The target was a phage protein: MLAEQAKRLARINRAALLKSKKKTYKYVKKRIVSSVEIGGSFVQFNRDEISYEAIKAIYKEGYTLQLSNEYGTTILTVIWE

The starting antibody Fv, numbered sequentially along its heavy (H:) and light (L:) chains, was: VH: QVQLVQSGAEVKKPGESVKVSCKASGYTSTRYIIHWVRQAPGQGLEWMGWIHLGNGFTQYNEKFKGRVTITADKSTSTAYMELSSLRSEDTAVYYCARRRRPSTYWGQGTTVTVSS VL: DIQMTQSPSSLSASVGDRVTITCKASQNLGLGEAWYQQKPGKAPKLLISSISTLQSGVPSRFSGSGSGTDFTLTISSLQPEDFATYFCQQEWFNILTFGQGTKVEIK

Computed backbone of the complex, before any changes:
Amino acid sequence: MLAEQAKRLARINRAALLKSKKKTYKYVKKRIVSSVEIGGSFVQFNRDEISYEAIKAIYKEGYTLQLSNEYGTTILTVIWE
Amino acid sequence: QVQLVQSGAEVKKPGESVKVSCKASGYTSTRYIIHWVRQAPGQGLEWMGWIHLGNGFTQYNEKFKGRVTITADKSTSTAYMELSSLRSEDTAVYYCARRRRPSTYWGQGTTVTVSS
Amino acid sequence: DIQMTQSPSSLSASVGDRVTITCKASQNLGLGEAWYQQKPGKAPKLLISSISTLQSGVPSRFSGSGSGTDFTLTISSLQPEDFATYFCQQEWFNILTFGQGTKVEIK
């Protein structure tokens, strides 16, 4: 196996592993509820930790969504107030 | 029904600033965002940025970064867009828009003319 | 970083014609796609949201379709009041991107 092939395959496998660990809709809703209970108006996540399916579900429920970059990390902000 | 009422037309010189207001009426919640969108004569729509009235989060189109400032006064349900260092190509109608499902509400527009 | 490319930029059609306007997004994002109508001197009016959801008060001759990066607005039987400019719009985490517009002229 050429070193370039190994590098490419390792990158592909790391991406697949990260995708399988992503948090779902239930996790996001739990964080929202916890924030509401203490009077919060938003929650933040590392974007890469949240499944796209969870994001689409949250979007359909009417939450305001923002992406921002902070020090090389993409932050998902879910806003209701 | 929500209505967005914008401030009146403005005539400015290059290098000046303009501040346009957008007051929401008929709805007292601050749990929404106001977009700012402009349209130069005979041109399409260009998104400038948004503000969330409840918590003040903003996001700007990078084209306008450094020249646009969007603010809000949640006690009056009013959003503001300020554009600085005006140029002739900033001549446009400036709209505020608010998403309220199932619809999106637009202000009437504010004409800003930049001429020497 | 979504770009929306609309086709055609203008068209002429007769009352009763079927009109099709297309819009191509530079990326398949899937959160929201909308169509607006704008008449001279007026603010844009939302016709279609979420690709195919007709807004209240919009005549049923308007329809939207699409998937992936390709979206279509169809007017099944053009009426005199449909003389306007039409814009597609994509939303990605509240960033709005508009197509350049399609001017529809009667005759």

Every verdict on binding came from a prediction of the interface, and structures and outcomes alike were computed, not measured.

The first mutant was H:Ile33Tyr/H:Phe57Thr. H:Ile33 had rested against target Thr64, and H:Phe57 against target Phe42, Thr77 and Ile79, all in strands (target residues carry no prefix). The pair was predicted to be harmless but no improvement, so the starting design remained the baseline. The tyrosine reached Thr64 and Ile79 and hydrogen-bonded to Gln66, while the threonine only grazed Gln66 and neighbouring hydrogen bonds to Gln66 and Leu67 disappeared. Gains and losses may have cancelled.

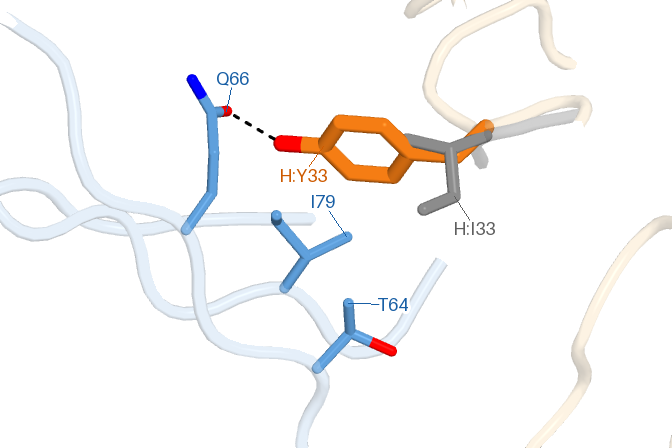
H:Ile33Tyr is shown with the old binder overlaid on the new pose, the old side chain in gray, the new in orange, and target Thr64, Gln66 and Ile79 in blue. Only one of the repeated predictions is pictured each time, with dashes for its possible hydrogen bonds; the description keeps to bonds found in a majority of the models.

L:Gly30Ile/L:Glu91Asp replaced a CDR-L1 glycine that brushed Tyr52 and Lys56 and a CDR-L3 glutamate hydrogen-bonded to Tyr59. Predicted to be helpful, this mutant became the baseline. The backbone of L:Ile30 hydrogen-bonded to Tyr52, L:Leu31 gained contact with that tyrosine, and L:Asp91 kept the bond to Tyr59. The loops may have fitted the target helix more closely, although neither mutation was tested alone.

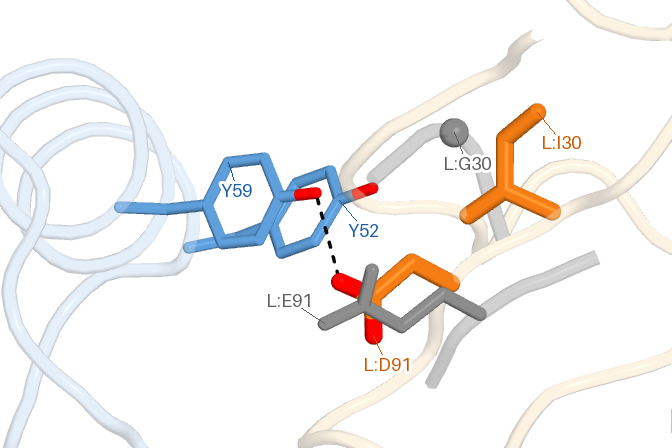
L:Gly30Ile/L:Glu91Asp is shown with target Tyr52 and Tyr59.

L:Phe93His altered a CDR-L3 ring nestled among Ile55, Leu65, Leu67 and Leu76. It was predicted to be very harmful and was discarded. The binder could no longer be placed reliably on the target, probably because a smaller, polar ring suited this hydrophobic patch poorly.

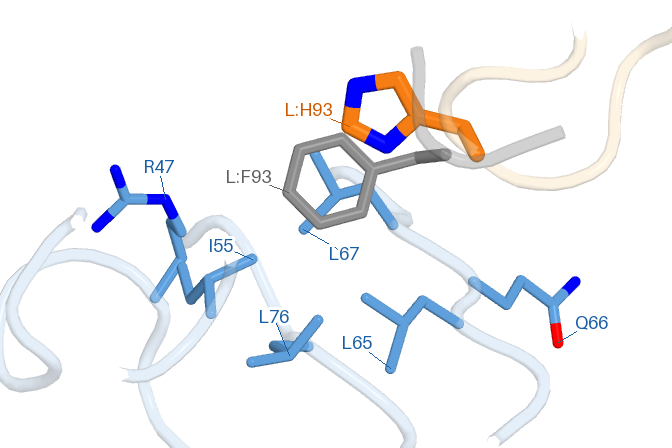
L:Phe93His is shown with target Arg47, Ile55, Leu65, Gln66, Leu67 and Leu76.

H:Ile33Ala/H:Arg101Gly trimmed the isoleucine beside Thr64 and removed a CDR-H3 arginine that hydrogen-bonded to the backbone and side chain of Tyr59. The combination was predicted to be helpful and was carried forward. Both new residues made only faint contact. H:Trp50 gained contact with Thr64, and H:His52 with Thr64 and Glu81, while hydrogen bonds to the Leu65 and Leu67 backbones were lost. Removing bulk possibly let CDR-H2 settle against the strands, but the credit could not be divided.

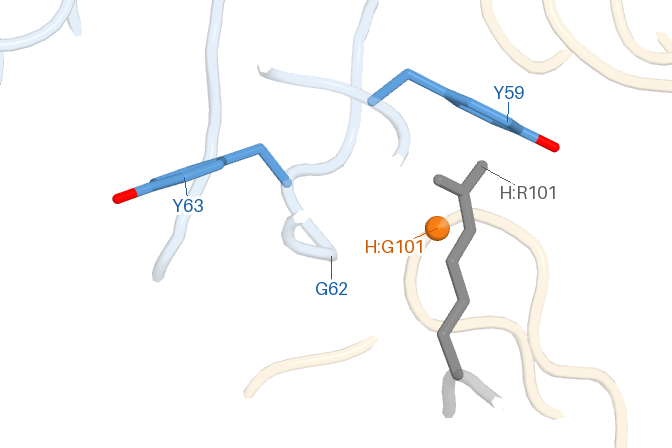
H:Arg101Gly is shown with target Tyr59, Gly62 and Tyr63, the old binder overlaid on the new pose.

H:Trp50Leu changed a CDR-H2 tryptophan lying across Thr64 and Gln66. The prediction was that it would be harmful, and the tryptophan stayed. Leucine found no lasting contact, and H:Phe57 lost Phe42 while L:Trp92 lost Leu67, although L:Asn94 regained its bond to the Leu65 backbone. The broad indole probably covered a strand surface beyond leucine's reach.

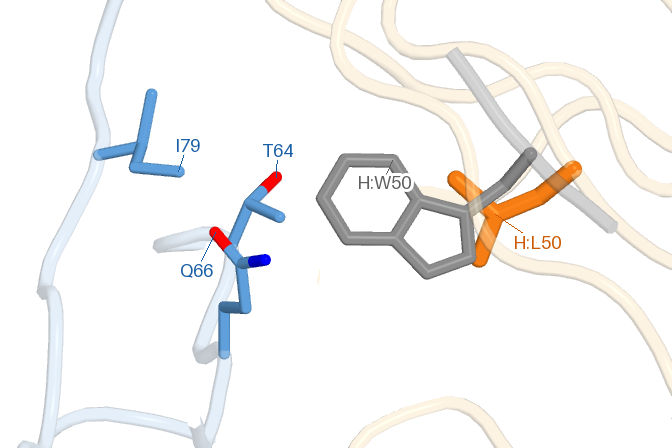
H:Trp50Leu is shown with target Thr64, Gln66 and Ile79.

In L:Leu29Asp, a CDR-L1 leucine that leaned on Tyr52 gave way to a short, acidic residue. This mutation was predicted to be helpful and joined the baseline. The aspartate merely skimmed Tyr52 and nothing new formed elsewhere, so the contacts did not explain the gain.

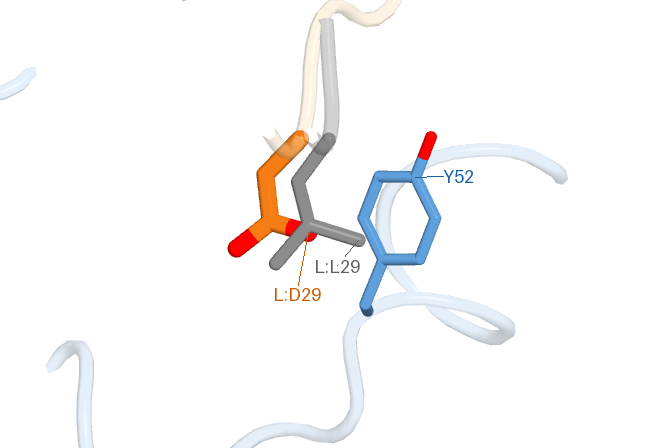
L:Leu29Asp is shown with target Tyr52.

H:Gly101Asn/L:Phe93Leu replaced the glycine loosely adjoining Tyr59, Gly62 and Tyr63, and the phenylalanine then seated against Ile55, Leu67 and Leu76. Together they were predicted to be severely harmful, and neither was kept. No dependable model of the complex emerged. Loss of the aromatic ring was a plausible cause, but this mutant alone could not separate it from the added asparagine.

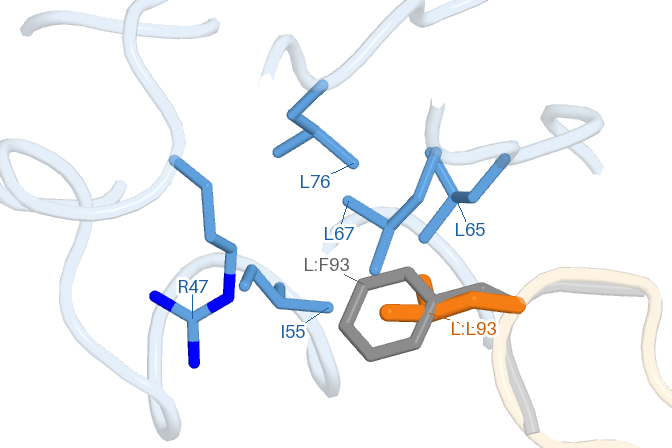
The L:Phe93Leu mutation of the pair is shown with target Arg47, Ile55, Leu65, Leu67 and Leu76.

L:Phe93Leu was then made by itself, again removing the ring from Ile55, Leu67 and Leu76. It too was predicted to be very harmful and was rejected. Leucine touched Leu65 and Leu67 but missed Ile55 and Leu76, and a new contact between L:Leu31 and Lys56 did not compensate. Taken with the histidine result, this suggested that the site needed a side chain both nonpolar and large enough to bridge helix and strands.

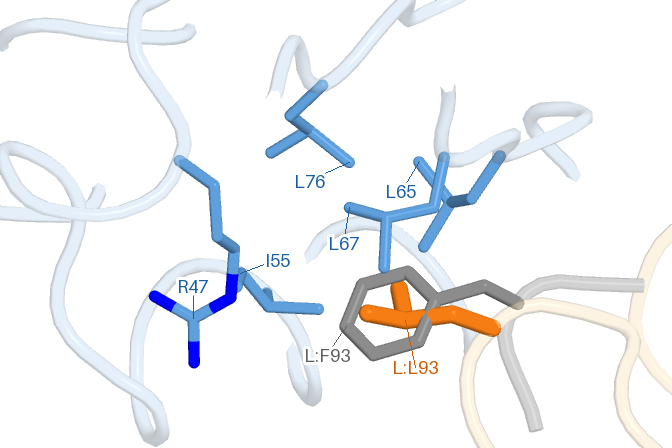
L:Phe93Leu alone is shown with target Arg47, Ile55, Leu65, Leu67 and Leu76.

H:His52Lys/H:Gly54Asp altered CDR-H2, where the histidine met Thr64, Ile79 and Glu81 and the glycine just reached Glu81. The pair was predicted to be harmless, with no real gain, and the baseline stood. Lysine preserved the histidine's contacts and added a hydrogen bond to Thr64, while aspartate lay against Glu81. Repulsion between those acids may have offset any benefit from the lysine.

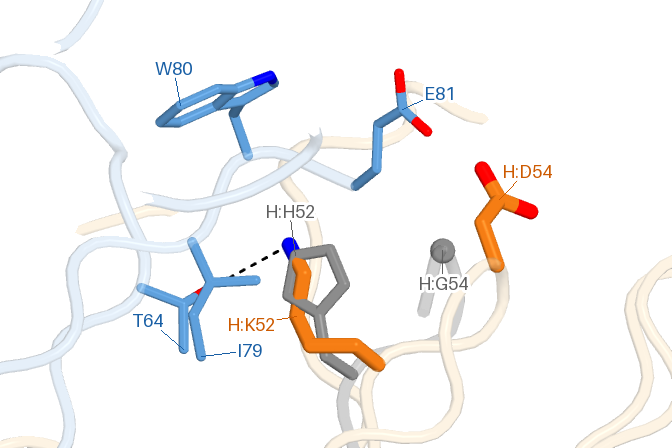
H:His52Lys/H:Gly54Asp is shown with target Thr64, Ile79, Trp80 and Glu81.

L:Asp91Leu exchanged the aspartate hydrogen-bonded to Tyr59 for a nonpolar residue of similar size. Its predicted effect was strongly harmful, so aspartate was retained. Leucine still touched Tyr59 but could not hydrogen-bond to it. Contacts from H:Arg100 to Gly62, H:Pro102 to Tyr59 and L:Leu31 to Ile55 also vanished, though L:Asn94 gained a backbone bond with Leu65. A carboxylate here, whether from glutamate or aspartate, probably helped position the surrounding loops on the helix.

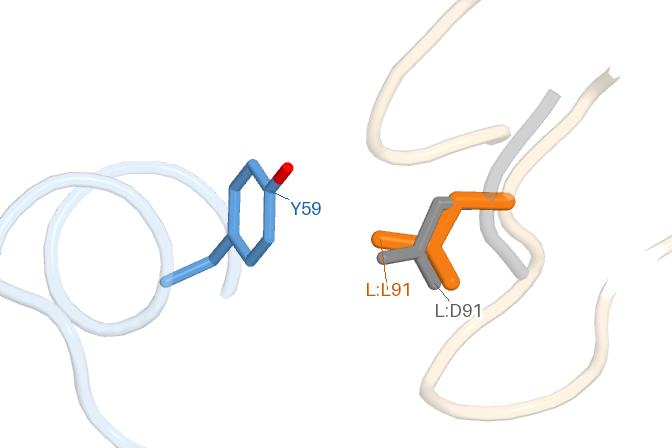
L:Asp91Leu is shown with target Tyr59.

H:Asn55Thr/H:Gln59Ser replaced an asparagine hydrogen-bonded to the Glu81 backbone and a glutamine in marginal contact with Gln66 and Leu67. The mutant was predicted to be neutral and was not adopted. Threonine only brushed Ser41 and Ile79, as serine did Gln66. The lost bond, at the target's C-terminal end, apparently contributed little.

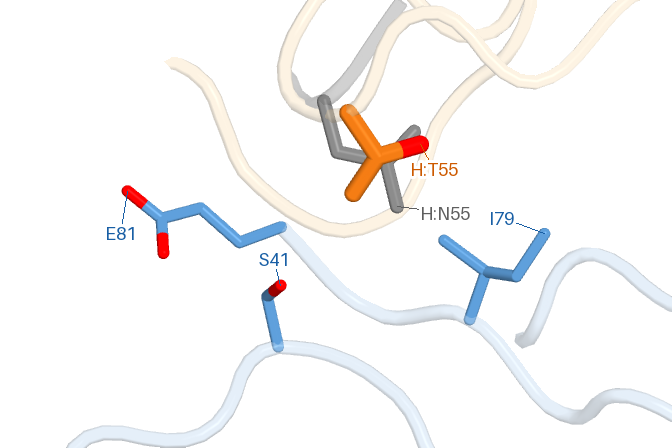
H:Asn55Thr is shown with target Ser41, Ile79 and Glu81.

In CDR-H3, H:Arg100Val/H:Pro102Thr changed an arginine resting on Gly62 and a proline set against Tyr59 and Lys60. These mutations were predicted to be harmless without helping, leaving the baseline unchanged. Both new residues hardly reached the target, and CDR-H2 lost contacts with Phe42, Thr64 and Thr77. New interactions of H:Arg31 with Ser41 and H:Tyr32 with Glu81 may have made up the difference.

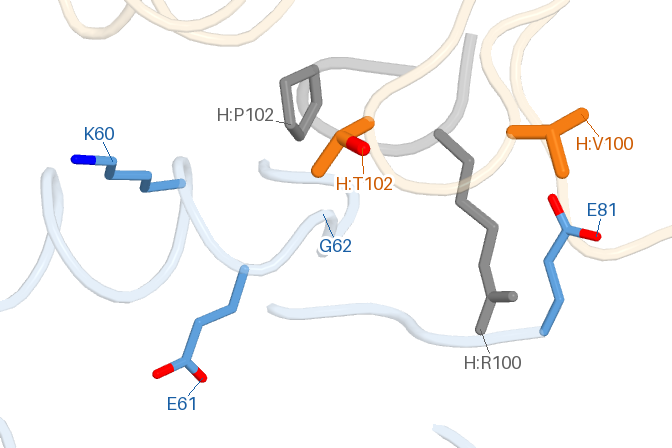
H:Arg100Val/H:Pro102Thr is shown with target Lys60, Glu61, Gly62 and Glu81, the old binder overlaid on the new pose.

H:Gly101Tyr/L:Gly32Val added side chains to glycines that lightly touched Tyr59, the former also bordering Gly62 and Tyr63. Predicted to be harmful, the mutant was set aside. Both new residues pressed against Tyr59, the tyrosine also met Lys60, and light-chain hydrogen bonds formed to Tyr52 and Lys60. However, H:Pro102 lost Tyr59 and L:Leu31 lost Ile55. The added bulk may have displaced better-fitting contacts, though neither mutation could be blamed individually.

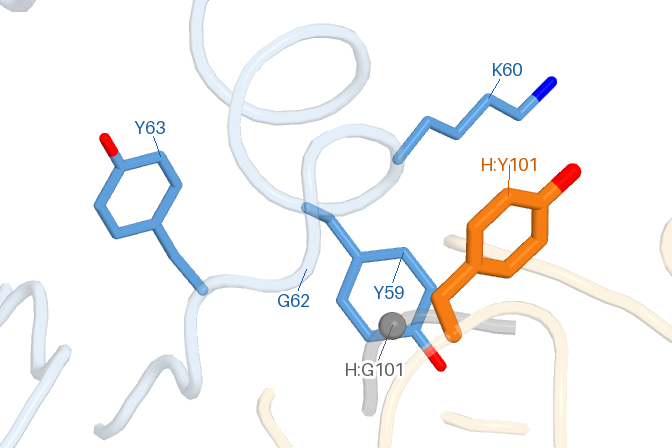
H:Gly101Tyr is shown with target Tyr59, Lys60, Gly62 and Tyr63.

H:Asn55Ile/H:Pro102Ser removed the asparagine bonded to the Glu81 backbone and the proline beside Tyr59 and Lys60. The predicted effect was neutral, and the baseline was kept. Isoleucine lay against Ile79, serine made no persistent contact, and H:Gln59 recovered its hydrogen bond to the Leu67 backbone. As in the earlier pairs, both positions seemed replaceable, perhaps because other contacts compensated.

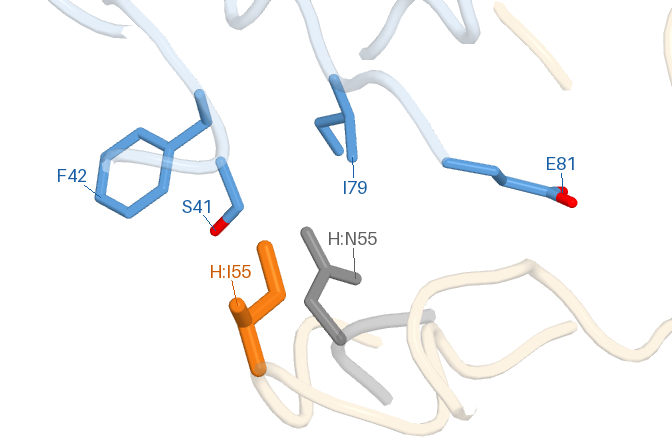
H:Asn55Ile is shown with target Ser41, Phe42, Ile79 and Glu81.

H:Arg100Lys swapped the arginine against Gly62 for another long, basic residue. It was predicted to be harmless but brought no advantage and was not retained. Lysine made the same contact, suggesting that the guanidinium group had no special role.

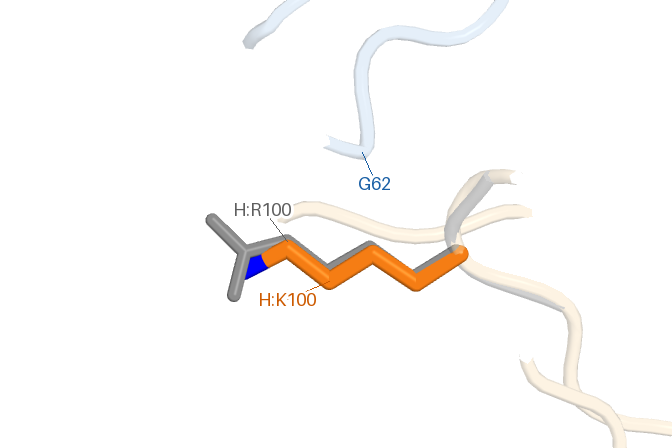
H:Arg100Lys is shown with target Gly62.

The best design overall carried H:Ile33Ala/H:Arg101Gly and L:Leu29Asp/L:Gly30Ile/L:Glu91Asp. It was predicted to bind far better than the starting design, with moderate confidence in the modelled interface.

Its sequence was: VH: QVQLVQSGAEVKKPGESVKVSCKASGYTSTRYAIHWVRQAPGQGLEWMGWIHLGNGFTQYNEKFKGRVTITADKSTSTAYMELSSLRSEDTAVYYCARRRGPSTYWGQGTTVTVSS VL: DIQMTQSPSSLSASVGDRVTITCKASQNDILGEAWYQQKPGKAPKLLISSISTLQSGVPSRFSGSGSGTDFTLTISSLQPEDFATYFCQQDWFNILTFGQGTKVEIK

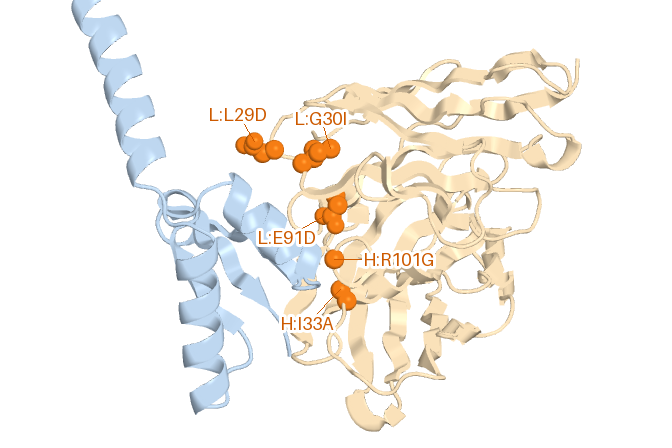
The whole final complex is shown with the target in pale blue, the binder in pale orange and the side chains that differ from the start as orange spheres.

The predictions favored, above all, a large, nonpolar aromatic ring at L:93 against target Ile55, Leu67 and Leu76, and a carboxylate at L:91 hydrogen-bonded to Tyr59. They also preferred tryptophan to leucine at H:50, over Thr64 and Gln66. Around these, L:Ile30 and L:Leu31 engaged the helix near Tyr52, while H:His52 and H:Phe57 covered the strands near Ile79. Small residues at H:33 and H:101 were favored as a pair, as was isoleucine at L:30 with aspartate at L:91, and aspartate was preferred to leucine at L:29. Positions H:55, H:59, H:100 and H:102 tolerated the replacements tried. The changes to avoid, by prediction, were a smaller or more polar residue at L:93, loss of the hydrogen-bond acceptor at L:91, loss of the broad ring at H:50, and added bulk at H:101 and L:32 together beside Tyr59.